# Designing a nanobody against Veg protein

The surface this nanobody covers on Veg protein, from Clostridia, is made mostly of β-strands and neighbouring loops, and it mixes hydrophobic side chains with polar and charged ones. All structures and outcomes here are computed, with no affinity measurements behind them.

Target sequence: MKRNIGELNLVKEKISSLKGETVEMSINRGRKKIDNVSATVKDVYPSVFTVRIESARQPLQTFSYFDILCGNVKIQ

Starting nanobody: QVQLQESGGGLVQAGGSLRLSCVASGRSISSWIMVWFRQAPGKERKFVAAIVGGSADYAESVKGRFTISRDNAKNTVHLQMNSLKPEDTAVYYCHSVDSRYNENYWGKGTQVTVSS

This is the structural model for those sequences.
């Protein structure tokens, strides 16, 4: 499926609306490993956003909106 | 596995400039998210700047003064810091994300101290 600017903007708007909220995330870590975690959306920037995952060894993590668009990261 | 090594920190007078570098070893970072964070004493790590592809994001407090750039040939990310203020005093951390695996890597940090 071809990605376009409208889809990217919708993802950005969704993530922006979740700032400060705790959501369930599915994160593809490769090697058939998918992490299902509770994550708090911290900061939202034009190209990336950050989350805090208390269950992770390194709680502060960064994702691009493309990670959402391509399905490597899902908000549930 | 990937290792990140920051350099370029030091002591500088307010109004001065520093250029931080983060060299990655182990794998190419050309397609990765590269981020600078900083941590002042007693505070949480805070976002400073990120580069994703050809796009750069900045925290409002550094916009116009700091520039993030990437040199894929040298597997290196830079943070040019101009018009430095005492509030910029912190340990600066290079942070990278391999978007294929969403694996997060952190450097050990480099100290930047801006004296008034």

Residues are numbered sequentially along each chain, not by an antibody scheme.

In the starting model, the binder's CDR2 lies against target Tyr45, Pro46, Ser47 and Val48, while CDR3 reaches target residues Ile27 to Gly30 and Gln61 to Phe63. Binder Ile33, in CDR1, rests on target Phe63 and Ser64. The framework also takes part: Phe47 meets target Tyr45 and Val48, and Phe37 and Trp106 meet target Leu60. Each trial makes substitutions in the best design so far and is compared with it.

Trial 1. Asp57→Arg, in CDR2, greatly reduces predicted binding. The aspartate sits against target Tyr45, Pro46 and Ser47, hydrogen bonding to the Ser47 side chain and the backbone of Ser47 and Val48. With arginine, the complex cannot be modelled reliably. A short carboxylate is well suited to accepting hydrogen bonds from backbone NH groups, a job that a long, positively charged donor probably cannot take over. The starting design stays.

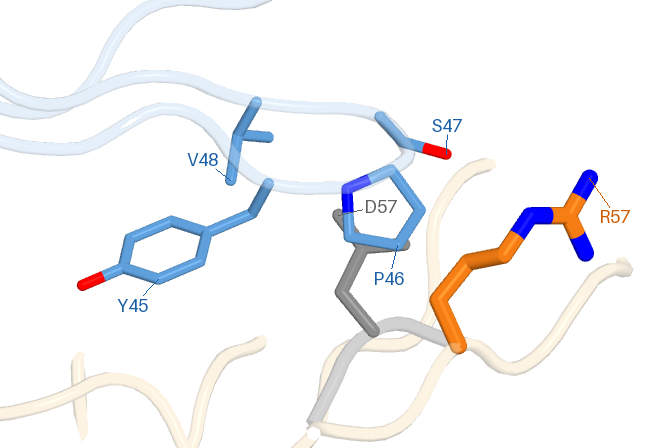
Asp57→Arg beside target Tyr45, Pro46, Ser47 and Val48, with the old side chain in gray, the new one in orange and target residues in blue. Here and below, any dashes link polar atoms that lie close in one sampled model; only those that persist from model to model count as bonds in the text.

Trial 2. Asp57→Lys/Asn104→Leu makes a far poorer predicted binder and is set aside. Lysine removes the CDR2 carboxylate, while leucine replaces a CDR3 amide that touches target Gln61. No dependable binding position emerges. The change at 57 could be enough to explain this, given trial 1, so the effect of leucine remains unknown.

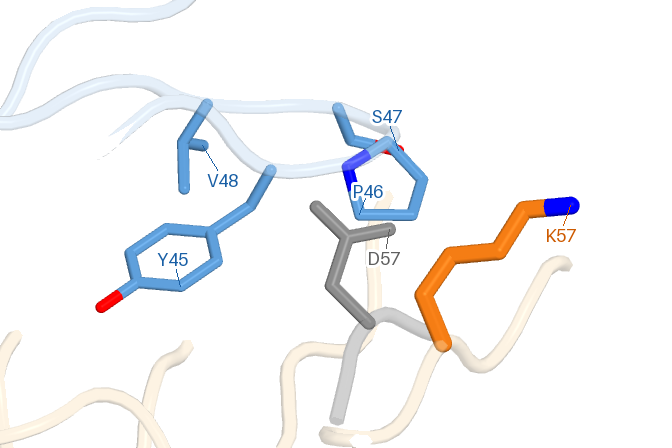
Asp57→Lys with target Tyr45, Pro46, Ser47 and Val48.

Trial 3. With Asn102→Asp, in CDR3, predicted affinity is much lower. The asparagine lies against target Ile27 and Phe63 and hydrogen bonds to the Asn28 backbone, while its own backbone bonds to target Arg29. The variant's placement is uncertain. Aspartate has nearly the same shape, but it lacks the amide's donor group and would bring a charge close to hydrophobic side chains. Either could be the cost, and Asn102 is retained.

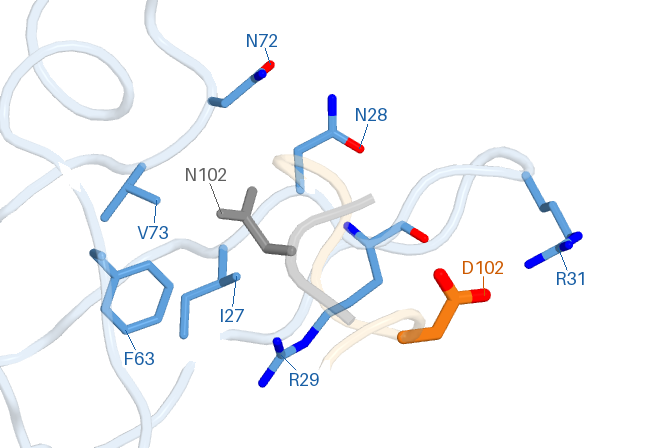
Asn102→Asp laid onto the earlier design's pose, near target Ile27, Asn28, Arg29 and Phe63.

Trial 4. Asp57→Tyr ranks far worse in the predictions and is discarded. The aspartate's bonds to target Ser47 and Val48 give way to a complex with no trustworthy arrangement. Tyrosine is neutral, so positive charge cannot be the whole explanation at this position. More likely, the site needs a compact acceptor, which arginine, lysine and tyrosine all fail to supply.

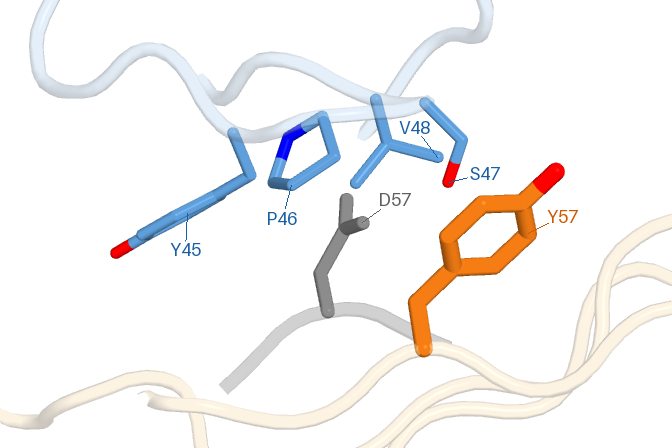
Asp57→Tyr with target Tyr45, Pro46, Ser47 and Val48.

Trial 5. Ser28→Thr, in CDR1, leaves predicted binding essentially unchanged. Neither side chain makes lasting contact with the target, so the extra methyl group presumably has nothing to act on. The starting design remains the best so far.

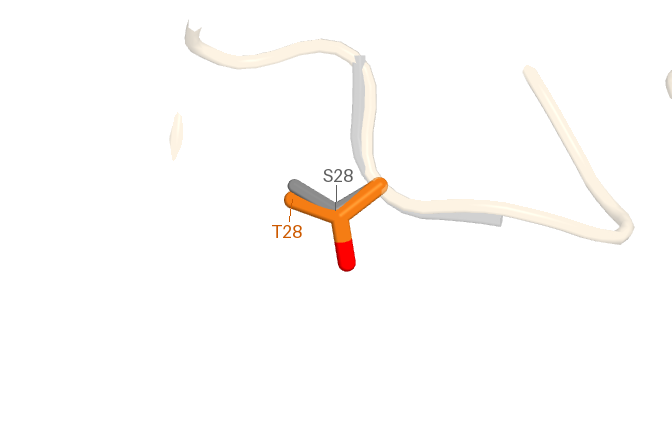
Ser28→Thr, with no target residue close enough to be drawn.

Trial 6. Asn104→His, in CDR3, is predicted to be harmless. Asparagine touches target Gln61, and histidine keeps that contact while also reaching Thr62. There seems to be room for a somewhat larger polar group, but the added contact brings no clear gain and histidine is not adopted.

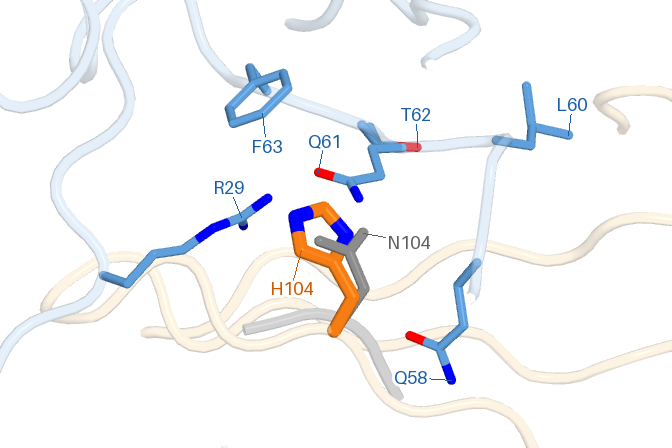
Asn104→His near target Arg29, Leu60, Gln61, Thr62 and Phe63.

Trial 7. Ser99→Asp/Asn102→Asp, both in CDR3, reduces predicted binding. Ser99 only grazes target Asp67 and Asn72, whereas Asn102 is seated against Ile27, Asn28, Arg29 and Phe63. The loss is smaller than with Asn102→Asp alone, but neither variant can be placed reliably, so contacts cannot explain the difference. Neither substitution is kept.

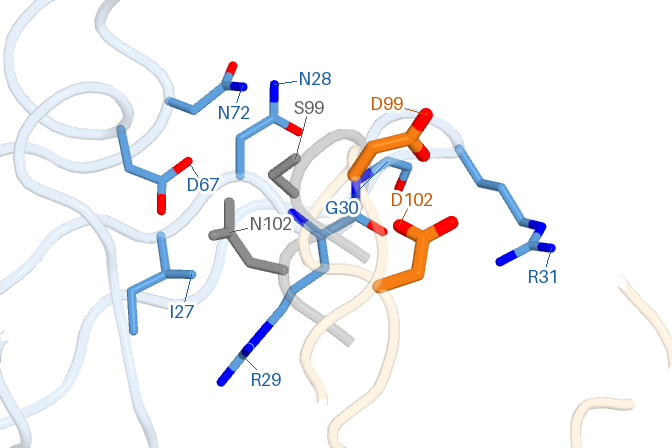
Ser99→Asp/Asn102→Asp laid onto the earlier design's pose, near target Ile27, Asn28, Arg29, Asp67 and Asn72.

Trial 8. Ser55→His/Asp57→Tyr, both in CDR2, is predicted to be very harmful. Ser55 just brushes target Ser47, next to the hydrogen bonds made by Asp57, and the variant has no well-defined binding position. Tyrosine at 57 causes a large loss by itself, so all we learn about histidine is that it does not rescue it. The starting design stands.

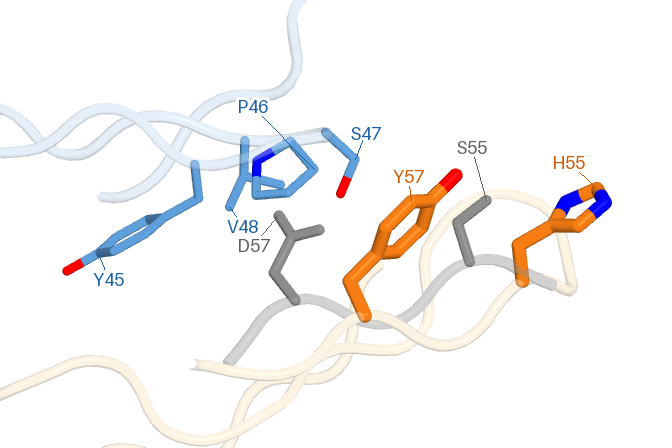
Ser55→His/Asp57→Tyr with target Tyr45, Pro46, Ser47 and Val48.

Trial 9. Glu103→Tyr, in CDR3, improves predicted binding. Glutamate has no persistent target contact despite its negative charge, whereas tyrosine lies against target Arg29. An aromatic ring offers a broad face to arginine's flat guanidinium group and aliphatic stem, which may explain the gain. Neighbouring contacts shift too: the backbones of binder Arg100 and Tyr101 gain hydrogen bonds to target Asn72 and Arg29, respectively, while Asn102 loses its contact with Ile27 and its bond to Asn28. This becomes the best design so far.

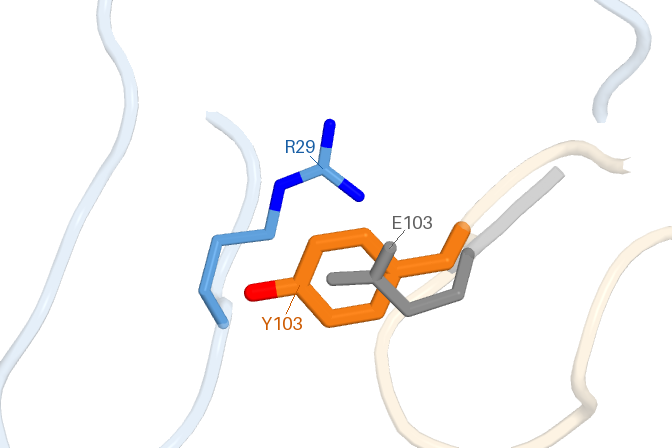
Glu103→Tyr with target Arg29.

Trial 10. After Arg100→Leu, in CDR3, predicted affinity is about the same. Both residues hydrogen bond to target Asn72 through their backbone, which probably explains why a charged side chain can be exchanged for a hydrophobic one with so little effect. Arg100 stays.

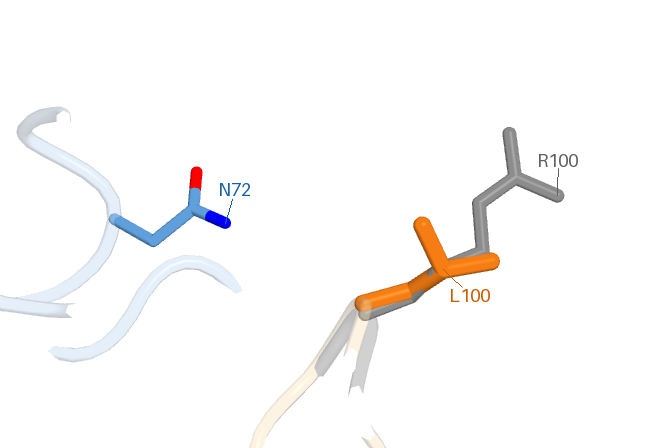
Arg100→Leu with target Asn72.

Trial 11. Ser55→Glu, in CDR2, ranks level with the best design so far in the predictions. Glutamate turns a glancing contact with target Ser47 into a hydrogen bond. Such a bond may do little more than repay the cost of displacing water and restraining a flexible side chain. The substitution is not carried forward.

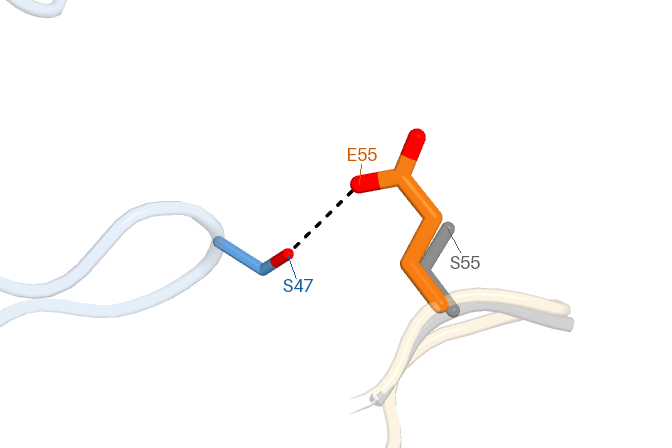
Ser55→Glu with target Ser47.

Trial 12. Predicted binding is effectively unchanged by Tyr103→His. Histidine still rests on target Arg29 and adds a hydrogen bond to its backbone, while the bond from the binder's Tyr101 backbone to Arg29 disappears. That both rings serve suggests a preference for a flat side chain here, with no particular need for the tyrosine hydroxyl. Tyr103 is retained.

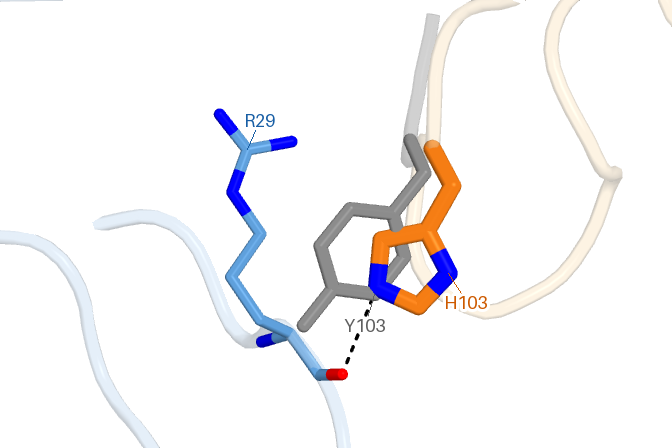
Tyr103→His with target Arg29.

Trial 13. Asn104→Tyr gives a much poorer predicted binder. In the best design so far, Asn104 touches target Gln61 and also hydrogen bonds to the Thr62 backbone. Tyrosine keeps the Gln61 contact but loses that bond, instead leaning on and bonding to target Arg29. Other hydrogen bonds go too: binder His95 to target Thr62, and the backbones of Arg100 and Tyr101 to Asn72 and Arg29. Since the smaller histidine is tolerated in the starting design, tyrosine's bulk and reach may be pushing CDR3 out of place. It is not kept.

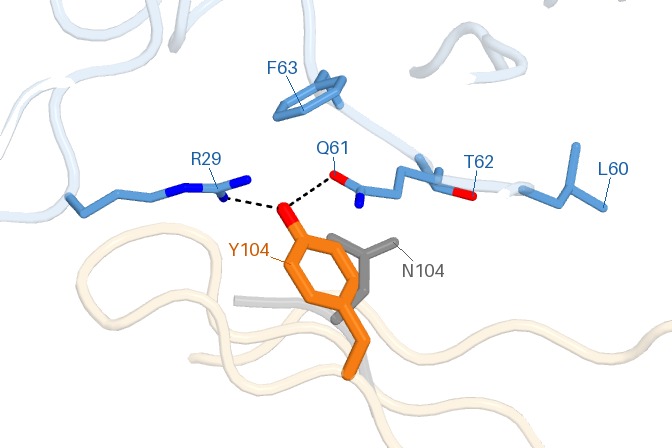
Asn104→Tyr near target Arg29, Leu60, Gln61, Thr62 and Phe63.

Trial 14. With Asn104→Gln, predicted affinity is far higher. Glutamine touches target Gln61 and hydrogen bonds to the Thr62 backbone just as asparagine does, so the contacts do not explain the gain. One possibility is that the extra methylene lets the amide reach the strand with better geometry, without the rigidity of histidine or the bulk of tyrosine. The design with Tyr103 and Gln104 is now the best so far.

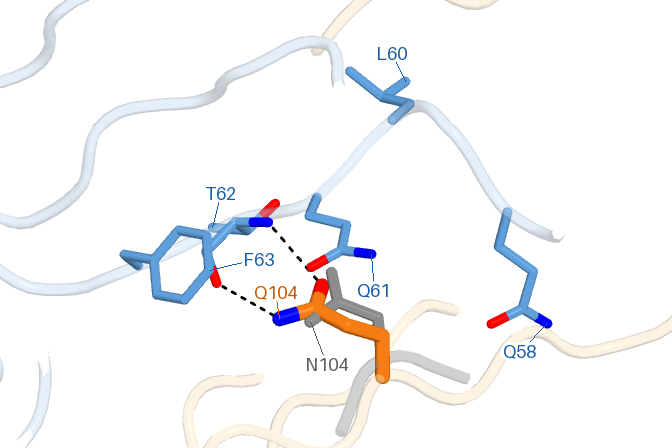
Asn104→Gln near target Gln58, Leu60, Gln61, Thr62 and Phe63.

Trial 15. Ala56→Thr, in CDR2, makes no real difference to predicted binding. Although it is next to Asp57 in the sequence, neither alanine nor threonine consistently reaches the target, which likely explains the tolerance. Ala56 stays.

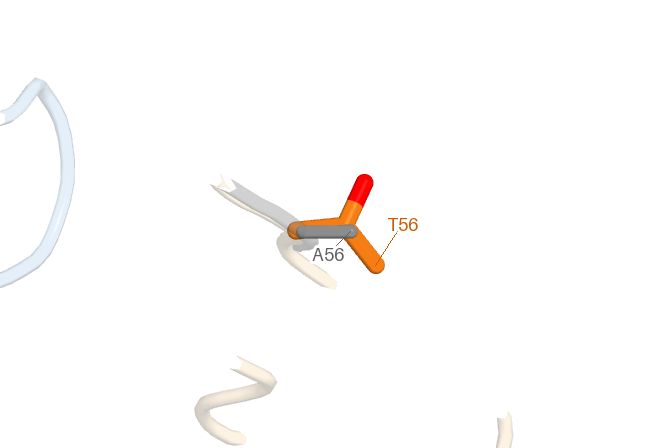
Ala56→Thr, with no target residue near enough to show.

Trial 16. Val97→Ser/Asp98→Glu, both in CDR3, is predicted to be helpful. Valine simply rests on target Thr62, while serine keeps that contact and adds a hydrogen bond to its backbone. Neither acidic residue at 98 steadily engages the target. Elsewhere, binder Val35 comes into contact with Thr62, and Val52 loses touch with target Ser47. The serine bond is a plausible source of the gain, but neither substitution is tested alone, so the credit belongs to the pair. Both are carried forward.

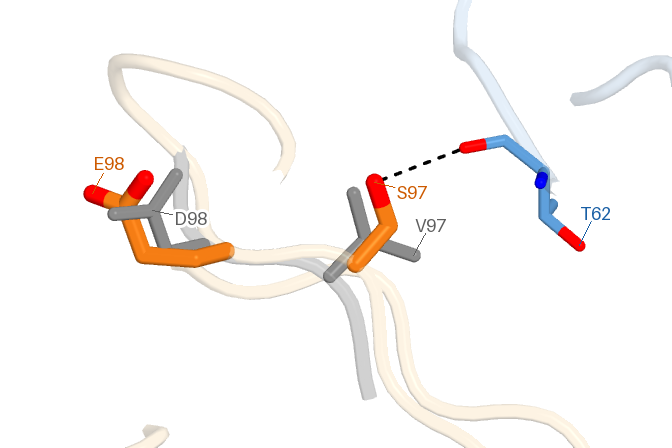
Val97→Ser/Asp98→Glu with target Thr62.

The best design overall carries Val97→Ser/Asp98→Glu/Glu103→Tyr/Asn104→Gln, all in CDR3. It is a far better predicted binder than the starting nanobody, and its interface is modelled with confidence.

Final nanobody: QVQLQESGGGLVQAGGSLRLSCVASGRSISSWIMVWFRQAPGKERKFVAAIVGGSADYAESVKGRFTISRDNAKNTVHLQMNSLKPEDTAVYYCHSSESRYNYQYWGKGTQVTVSS

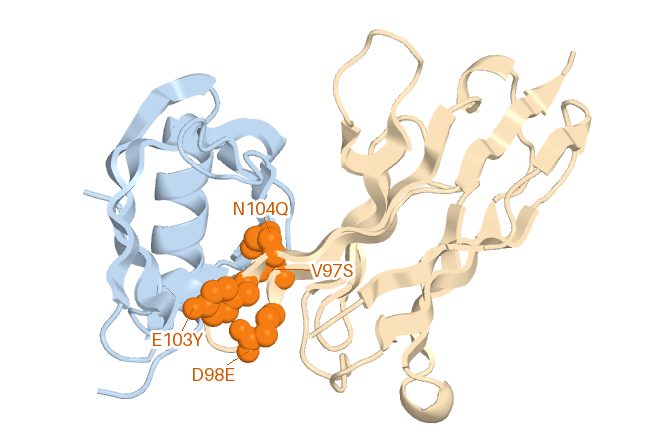
The whole final complex, with the target in pale blue, the binder in pale orange and side chains that differ from the start as orange spheres.

On this target, the predictions favor polar side chains that fit the exposed backbone. Keep the short carboxylate of binder Asp57 against target Ser47 and Val48. Keep the neutral amide of Asn102, which in the final model touches target Phe63 and hydrogen bonds to Asp67. Along target Gln61 and Thr62, the preferred arrangement is glutamine at binder position 104 alongside His95, with Ser97 and Glu98 taken as a pair. Target Arg29 is best met by a ring at 103, either tyrosine or histidine.

Hydrophobic contacts complete the modelled interface: binder Ile33, Phe47 and Ala50 against target Val48, and Phe37 and Trp106 against Leu60. These positions are untested, so their importance is inferred from the structure alone. The single substitutions tried at 28, 55, 56 and 100 matter little.

The predictions argue against long basic or bulky aromatic side chains at 57, aspartate at 102 and tyrosine at 104. They favor a new contact most when it comes without disturbing the hydrogen bonds to target Ser47, Val48 and Thr62.